Researcher: The target is ribosomal protein L16 from Histionina: MVHSKRTKYRKYQKGRAKGVDPRSDVHFGSYGLKALEASRITEKQLEACRVAITRKIKKIGKIWIRIHPDIPVSAKPTEVRMGKGKGAIDYWMCRVKAGKVMFEIDGVSSELAKKALILGASKLPIATAFIMKEKPIAQ
The starting binder is a nanobody, numbered sequentially rather than by an antibody scheme: DVQLVESGGGVVQPGGSLRLSCVASGYTFDYAYAGWYRQAPGKEREKVAHIYDGGLTGYADSAKGRFTISRDESKNTVYLQMNSLRPEDTAAYYCRAYIYSKDELYWGQGTLVTVSS

Modelled complex:
């Protein structure tokens, strides 16, 4: 578990609209899964999506995850005793905006990529779209 | 602008069936995502079913086993087959779809379904 050592180095403030590419093209691989609406995605949802994709592409594909559940959500105060557990982290999440490419893959056919990414999307709470880095075959 | 057009709503008795249809008006309908949503009076709009390009479907618990979402690519149409209808299914039903060329989700105008004797 490497990410636990780095929680102090990153600010939890993000979601600034400036600097977000409104077209959000596929950047690392050949295929992507794009958010079609804004939402909050929990670490558990992200992991379920990742596992679903990874199972489909197995050893032959590569995956990139472009969202990070960096935002801690505190436990409810009513369960916290004095001087103990206050501010304890219940779970982690991230915010995504419409147009964000959340997952990318490569090393598989377009048909397998679509099946894998859409299966992963079933674990997420938002509408999504499969996209490709190259233009669809129109000619 | 793009307009999704629903049809097939109406009044039906409990236990009856209806089939809703959704097409994009005057536009080649190339969607990655389509879904049916409903809103009963005084309630928030909720997803009923969705279908992805490639055929993967999902359903709300209230719809499972009774409703079937499907797609006819030759007619550029998304359907919702609703069976064993109950009074609590009474709502306005809305189509929602993503249009690749517009890079945006769209809503239809809605079609009313009333389940009552």
């Amino acid at each position: 578990m490497v990410h636990s050592k780095r929680t102090k180095y990153r600010k939890y403030q993000k979601g600034r609209a400036k600097g977000v590419d409104p077209r959000s093209d596929v950047h690392f691989g050949s295929y992507g899964l794009k958010a079609l609406e804004a939402s909050r995605i929990t670490e558990k949802q992200l992991e379920a999506c990742r596992v679903a994709i990874t199972r489909k592409i197995k050893k032959i594909g590569k995956i990139w995850i472009r969202i990070h559940p960096d935002i801690p959500v505190s436990a409810k105060p009513t369960e916290v005793r004095m001087g103990k557990g206050k501010g304890a982290i219940d779970y982690w999440m991230c915010r995504v905006k419409a147009g964000k490419v959340m997952f990318e893959i490569d090393g598989v056919s377009s048909e397998l990529a679509k099946k894998a990414l859409i299966l992963g999307a079933s674990k997420l709470p938002i509408a999504t779209a499969f996209i490709m880095k190259e233009k669809p075959i129109a000619q | 602008d793009v307009q999704l057009v629903e049809s097939g709503g109406g009044v039906v008795q409990p236990g009856g069936s209806l089939r809703l249809s959704c097409v994009a008006s005057g536009y080649t309908f190339d969607y990655a995502y389509a879904g049916w949503y409903r809103q009963a009076p005084g309630k928030e709009r909720e997803k009923v079913a969705h279908i992805y390009d490639g055929g993967l479907t999902g359903y709300a618990d209230s719809a499972k086993g009774r409703f079937t979402i499907s797609r006819d690519e030759s007619k550029n149409t998304v359907y919702l087959q609703m069976n064993s209808l109950r009074p609590e299914d009474t709502a306005a039903y809305y189509c929602r779809a993503y249009i690749y060329s517009k890079d945006e989700l769209y809503w239809g105008q809605g079609t009313l379904v009333t389940v009552s004797s």
How does it sit?

Modeller: Every structure and outcome here is computed, not measured. In CDR1, Ala32 and Tyr33 rest against target Ala129 and Ala127. In CDR2, Tyr52 and Leu56 cover a helix around target Ile118, Tyr52 hydrogen-bonds to target Thr128, and Asp53 pairs with target Lys114.

In CDR3, Arg96 and Asp103 form salt bridges with target Glu37 and Lys34. Tyr98 and Leu105 lie against target Leu36, with Tyr98 also reaching target Lys34 and Ala129. Tyr100 hydrogen-bonds to the backbone of target Phe130.

Researcher: What does R96Y do to the binder?

Modeller: Predicted affinity falls sharply. Arginine offers a positive charge to target Glu37, which tyrosine cannot do, and the variant has no reliable placement. That suggests the salt bridge matters.

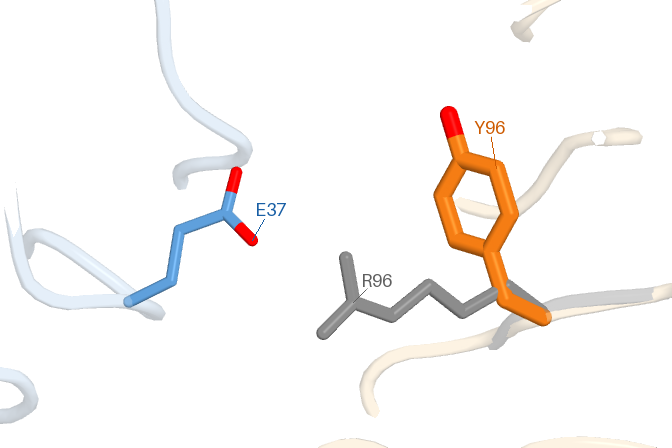
R96Y near target Glu37, overlaid on the earlier pose, with the old side chain gray, the new one orange and target residues blue. The close-ups each come from a single predicted structure, whose polar contacts are dashed; the discussion ignores those that don't recur across predictions.

Researcher: And L105F?

Modeller: The modelled interface improves. Phenylalanine meets target Leu36 just as leucine does, and its broad ring may cover that nonpolar side chain better. The gain comes even though binder Tyr98 loses touch with target Ala129. This variant becomes the incumbent.

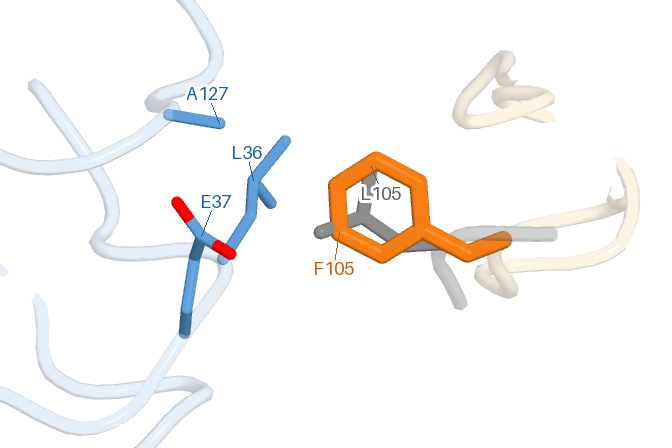
L105F with target Leu36, Glu37 and Ala127.

Researcher: What about F105M?

Modeller: Predicted binding is reduced. Methionine still reaches target Leu36, while binder Tyr33 gains contact with that residue and Tyr98 regains target Ala129. These additions don't explain the decline, though a flexible chain may fit less snugly than a ring. Phe105 stays.

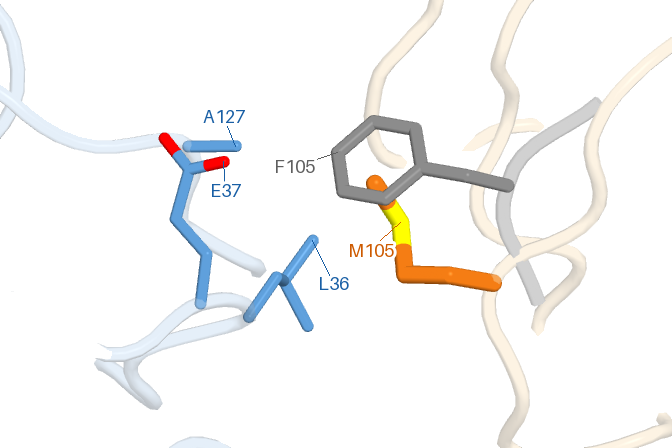
F105M with target Leu36, Glu37 and Ala127.

Researcher: How does Y52T fare?

Modeller: It is predicted to be severely damaging. Tyrosine leans on target Ile118 and Thr128 and hydrogen-bonds to the latter, including its backbone. Threonine has a hydroxyl too, but is probably too short to span the helix and strand, and no convincing pose emerges.

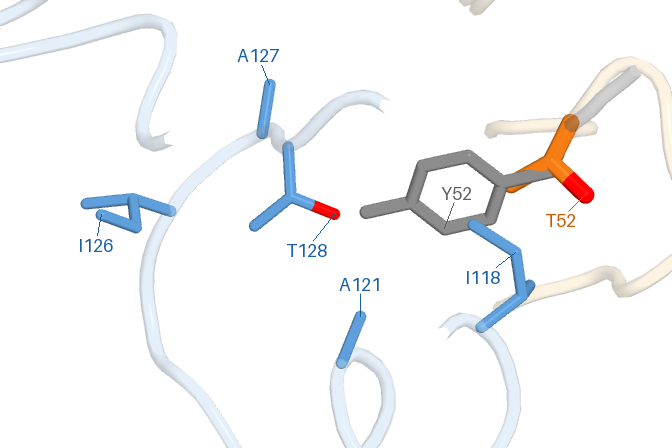
Y52T overlaid on the earlier pose, with target Ile118, Ala121 and Thr128.

Researcher: D53G together with L56V?

Modeller: The modelled interface deteriorates markedly. Glycine gives up aspartate's salt bridge and only grazes target Lys114, while the shorter valine keeps leucine's contact with target Ile118. The lost pairing is a plausible cause, but the two edits can't be separated.

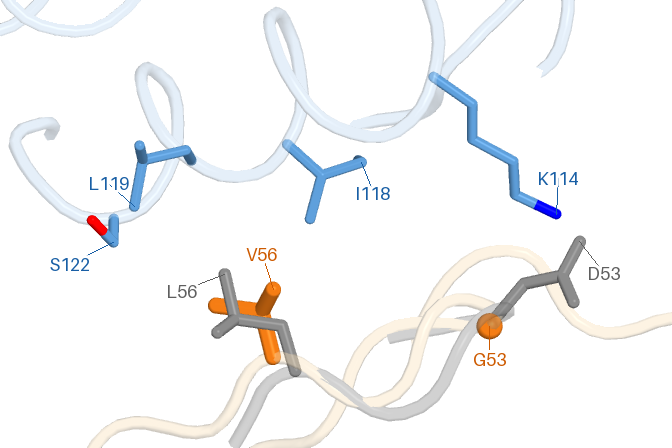
D53G and L56V with target Lys114, Ile118 and Leu119.

Researcher: What happens with Y100D?

Modeller: Predicted affinity decreases steeply, and the binder's position becomes uncertain. Tyrosine hydrogen-bonds to the backbone of target Phe130. Aspartate is much shorter and normally only accepts hydrogen bonds, so it probably can't take over.

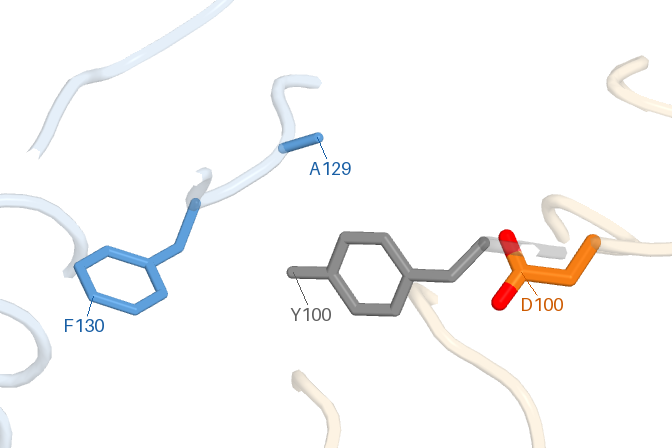
Y100D with target Ala129 and Phe130.

Researcher: And L56E with Y100S?

Modeller: Predicted binding is greatly reduced, with no dependable pose. Glutamate puts a charge where leucine meets nonpolar target Ile118, and serine's hydroxyl may fall short of the target Phe130 backbone. Either could be responsible.

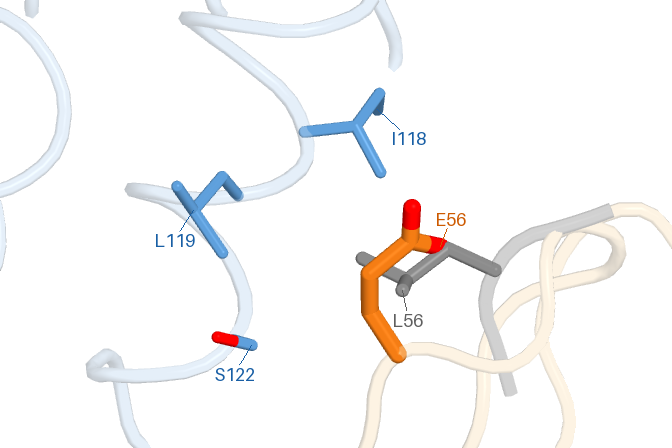
L56E with target Ile118, Leu119 and Ser122.

Researcher: What of Y100L?

Modeller: Predicted affinity drops a long way, and the model finds no clear fit. Leucine is bulky and nonpolar, but its side chain cannot hydrogen-bond to target Phe130. The position seems to need both tyrosine's reach and its polar tip.

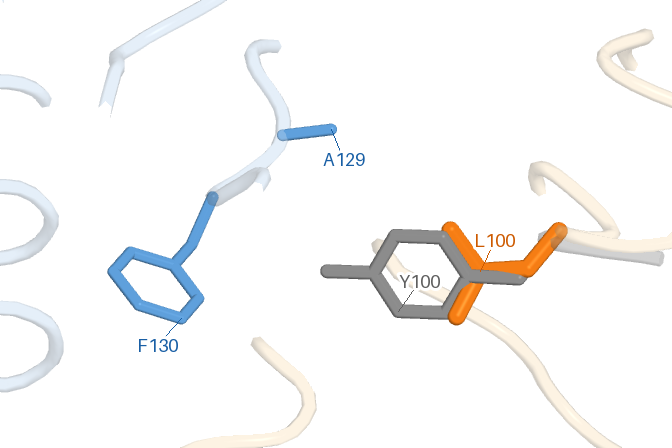
Y100L with target Ala129 and Phe130.

Researcher: How about L56P?

Modeller: The modelled interface deteriorates. Proline still touches target Ile118, so the contacts alone don't say why. It may cover less of that residue than leucine, or constrain CDR2 awkwardly.

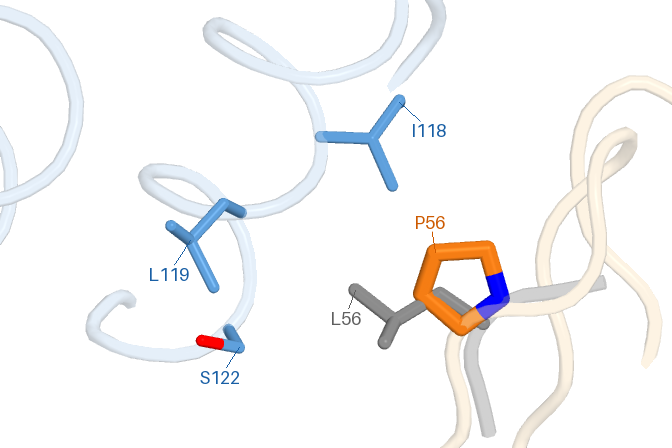
L56P with target Ile118, Leu119 and Ser122.

Researcher: What does R96Y do now that the incumbent carries Phe105?

Modeller: It is again predicted to be very damaging. Without arginine's pairing with target Glu37, the binder has no trustworthy pose. The ring at 105 apparently doesn't compensate.

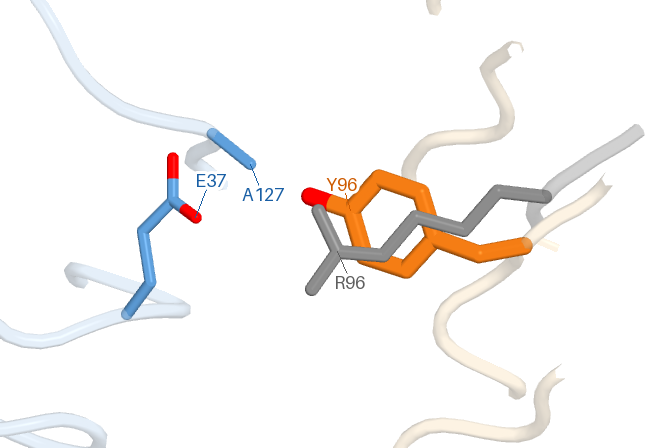
R96Y with target Glu37 and Ala127.

Researcher: Y98K combined with Y100V?

Modeller: Predicted affinity falls heavily, and the variant can't be placed with confidence. Lysine replaces a ring lying on target Leu36 and could be repelled by target Lys34. Valine cannot supply the hydrogen bond to target Phe130. Neither edit can be singled out.

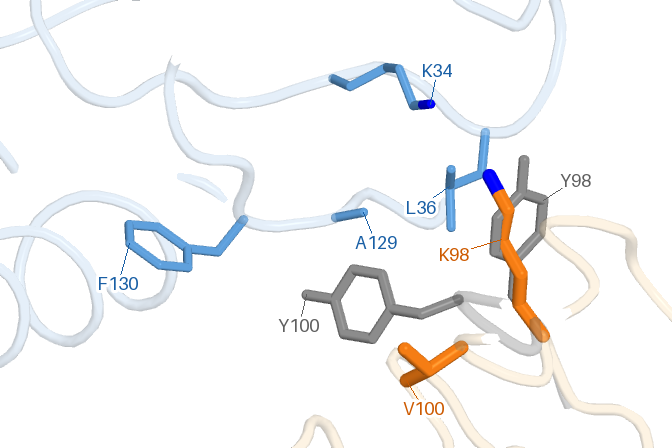
Y98K and Y100V overlaid on the earlier pose, with target Lys34, Leu36, Ala129 and Phe130.

Researcher: And L56R?

Modeller: Predicted binding is much reduced, leaving no settled pose. Leucine suits the oily surface of target Ile118, whereas arginine's charge is costly to shield from water. This position appears to need a nonpolar side chain.

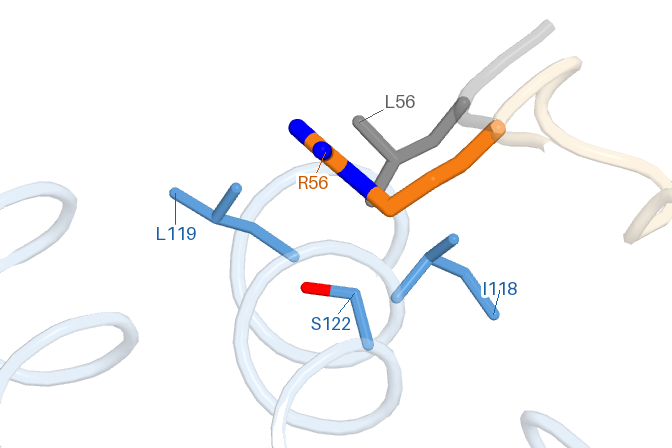
L56R with target Ile118, Leu119 and Ser122.

Researcher: What comes of Y52L with D103T?

Modeller: The modelled interface deteriorates badly, and no credible arrangement remains. Leucine lacks the hydroxyl tyrosine offers target Thr128, and threonine lacks aspartate's charge for target Lys34. Because they change together, this doesn't establish how much Asp103 matters alone.

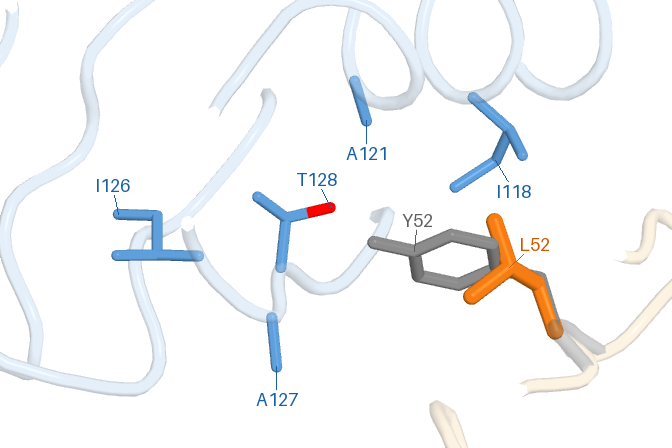
Y52L overlaid on the earlier pose, with target Ile118, Ala121 and Thr128.

Researcher: How does F105H compare?

Modeller: Predicted affinity decreases greatly, and the pose is in doubt. Histidine keeps a ring, but a smaller, more polar one. Target Leu36 seems to favor a hydrophobic partner, so aromatic character alone is not enough.

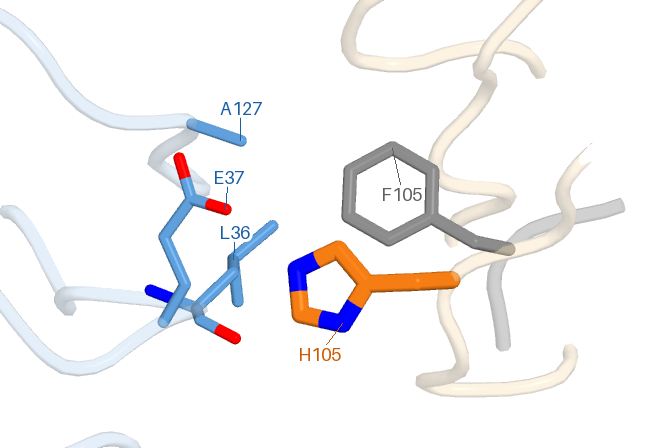
F105H with target Leu36, Glu37 and Ala127.

Researcher: What about Y33W and Y98F together?

Modeller: The pair is predicted to be advantageous. Their partners stay the same, with Trp33 against target Ala127 and Phe98 against target Leu36. A wider ring over the small alanine could help, as could shedding a hydroxyl beside the leucine, but neither edit can claim the credit. Both join Phe105 in the incumbent.

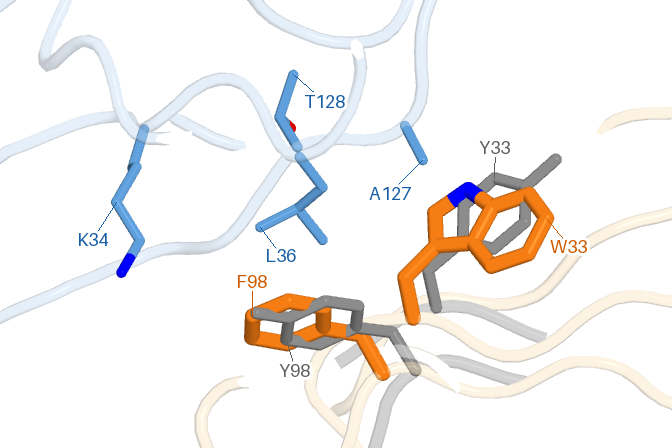
Y33W and Y98F with target Lys34, Leu36, Ala127 and Thr128.

Researcher: And D53N?

Modeller: Predicted binding is essentially unchanged. The salt bridge to target Lys114 becomes a hydrogen bond from the similarly shaped asparagine, so a neutral polar partner seems sufficient. The incumbent keeps Asp53.

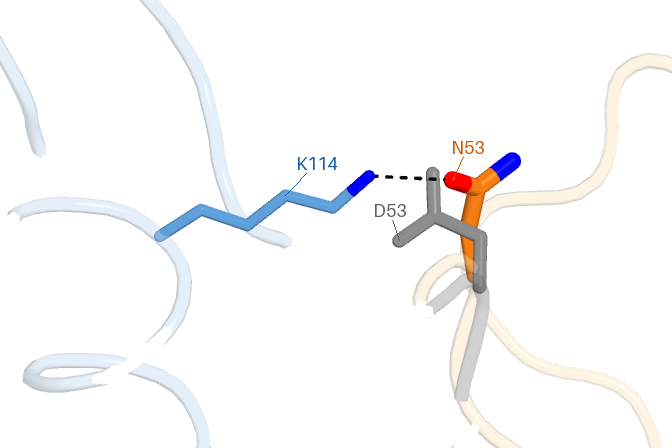
D53N with target Lys114.

Researcher: What does G54T do?

Modeller: Predicted affinity rises. Glycine at this CDR2 position has no consistent contact, whereas threonine nestles against target Lys114 and Ile118. It probably fills unused space along the helix. The incumbent takes on Thr54.

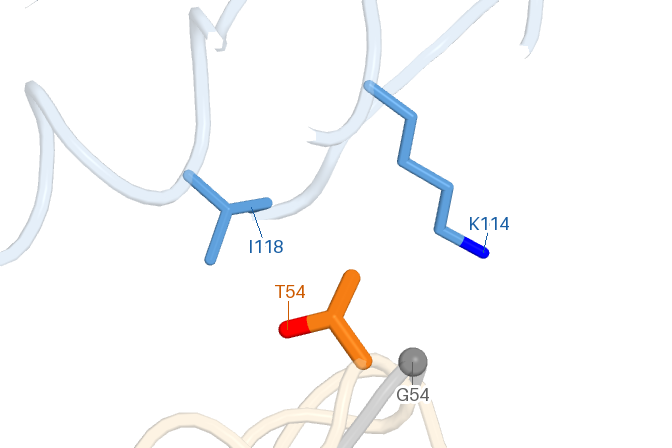
G54T with target Lys114 and Ile118.

Researcher: And F105D?

Modeller: It is predicted to be highly damaging, with no reliable binding position. A short, charged side chain replaces the ring on target Leu36 and may also clash electrostatically with target Glu37. As with histidine, polarity seems unwelcome here.

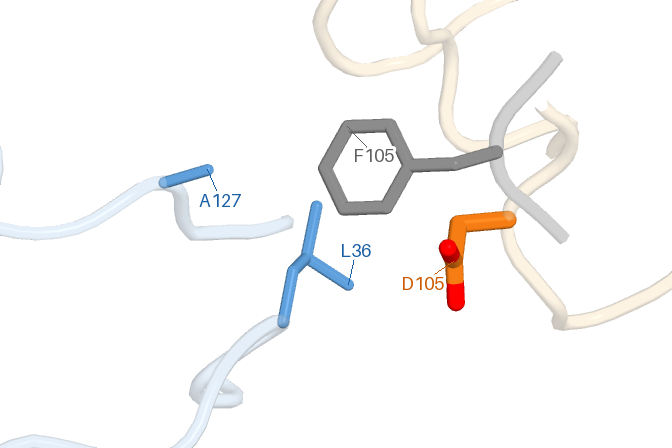
F105D with target Leu36 and Ala127.

Researcher: Which design comes out best overall?

Modeller: The one carrying Y33W, G54T, Y98F and L105F, whose predicted binding is greatly improved over the start, with a confidently modelled interface: DVQLVESGGGVVQPGGSLRLSCVASGYTFDYAWAGWYRQAPGKEREKVAHIYDTGLTGYADSAKGRFTISRDESKNTVYLQMNSLRPEDTAAYYCRAFIYSKDEFYWGQGTLVTVSS

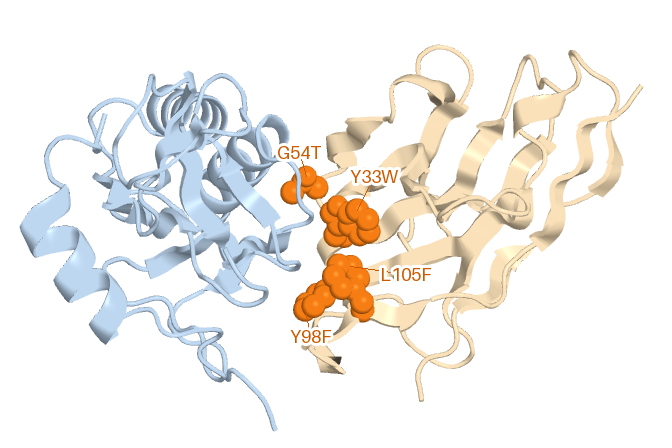
The whole final complex, with the target pale blue, the binder pale orange and side chains that differ from the start as orange spheres.

Researcher: So what does this target want from a binder?

Modeller: The predictions favor nonpolar cover for target Leu36 and Ile118, surrounded by well-placed polar partners. On the binder, that means phenylalanine at 105, leucine at 56 and threonine at 54, with Trp33 and Phe98 supported as a pair. They favor keeping Tyr52 and Tyr100 for hydrogen bonds to target Thr128 and Phe130, and Arg96 opposite target Glu37. Position 53 accepts aspartate or asparagine beside target Lys114. Asp103 retains its pairing with target Lys34, though it is never changed alone.

They argue against charge or proline at 56, polar side chains at 105, smaller replacements for the tyrosines at 52 and 100, and giving up the arginine at 96.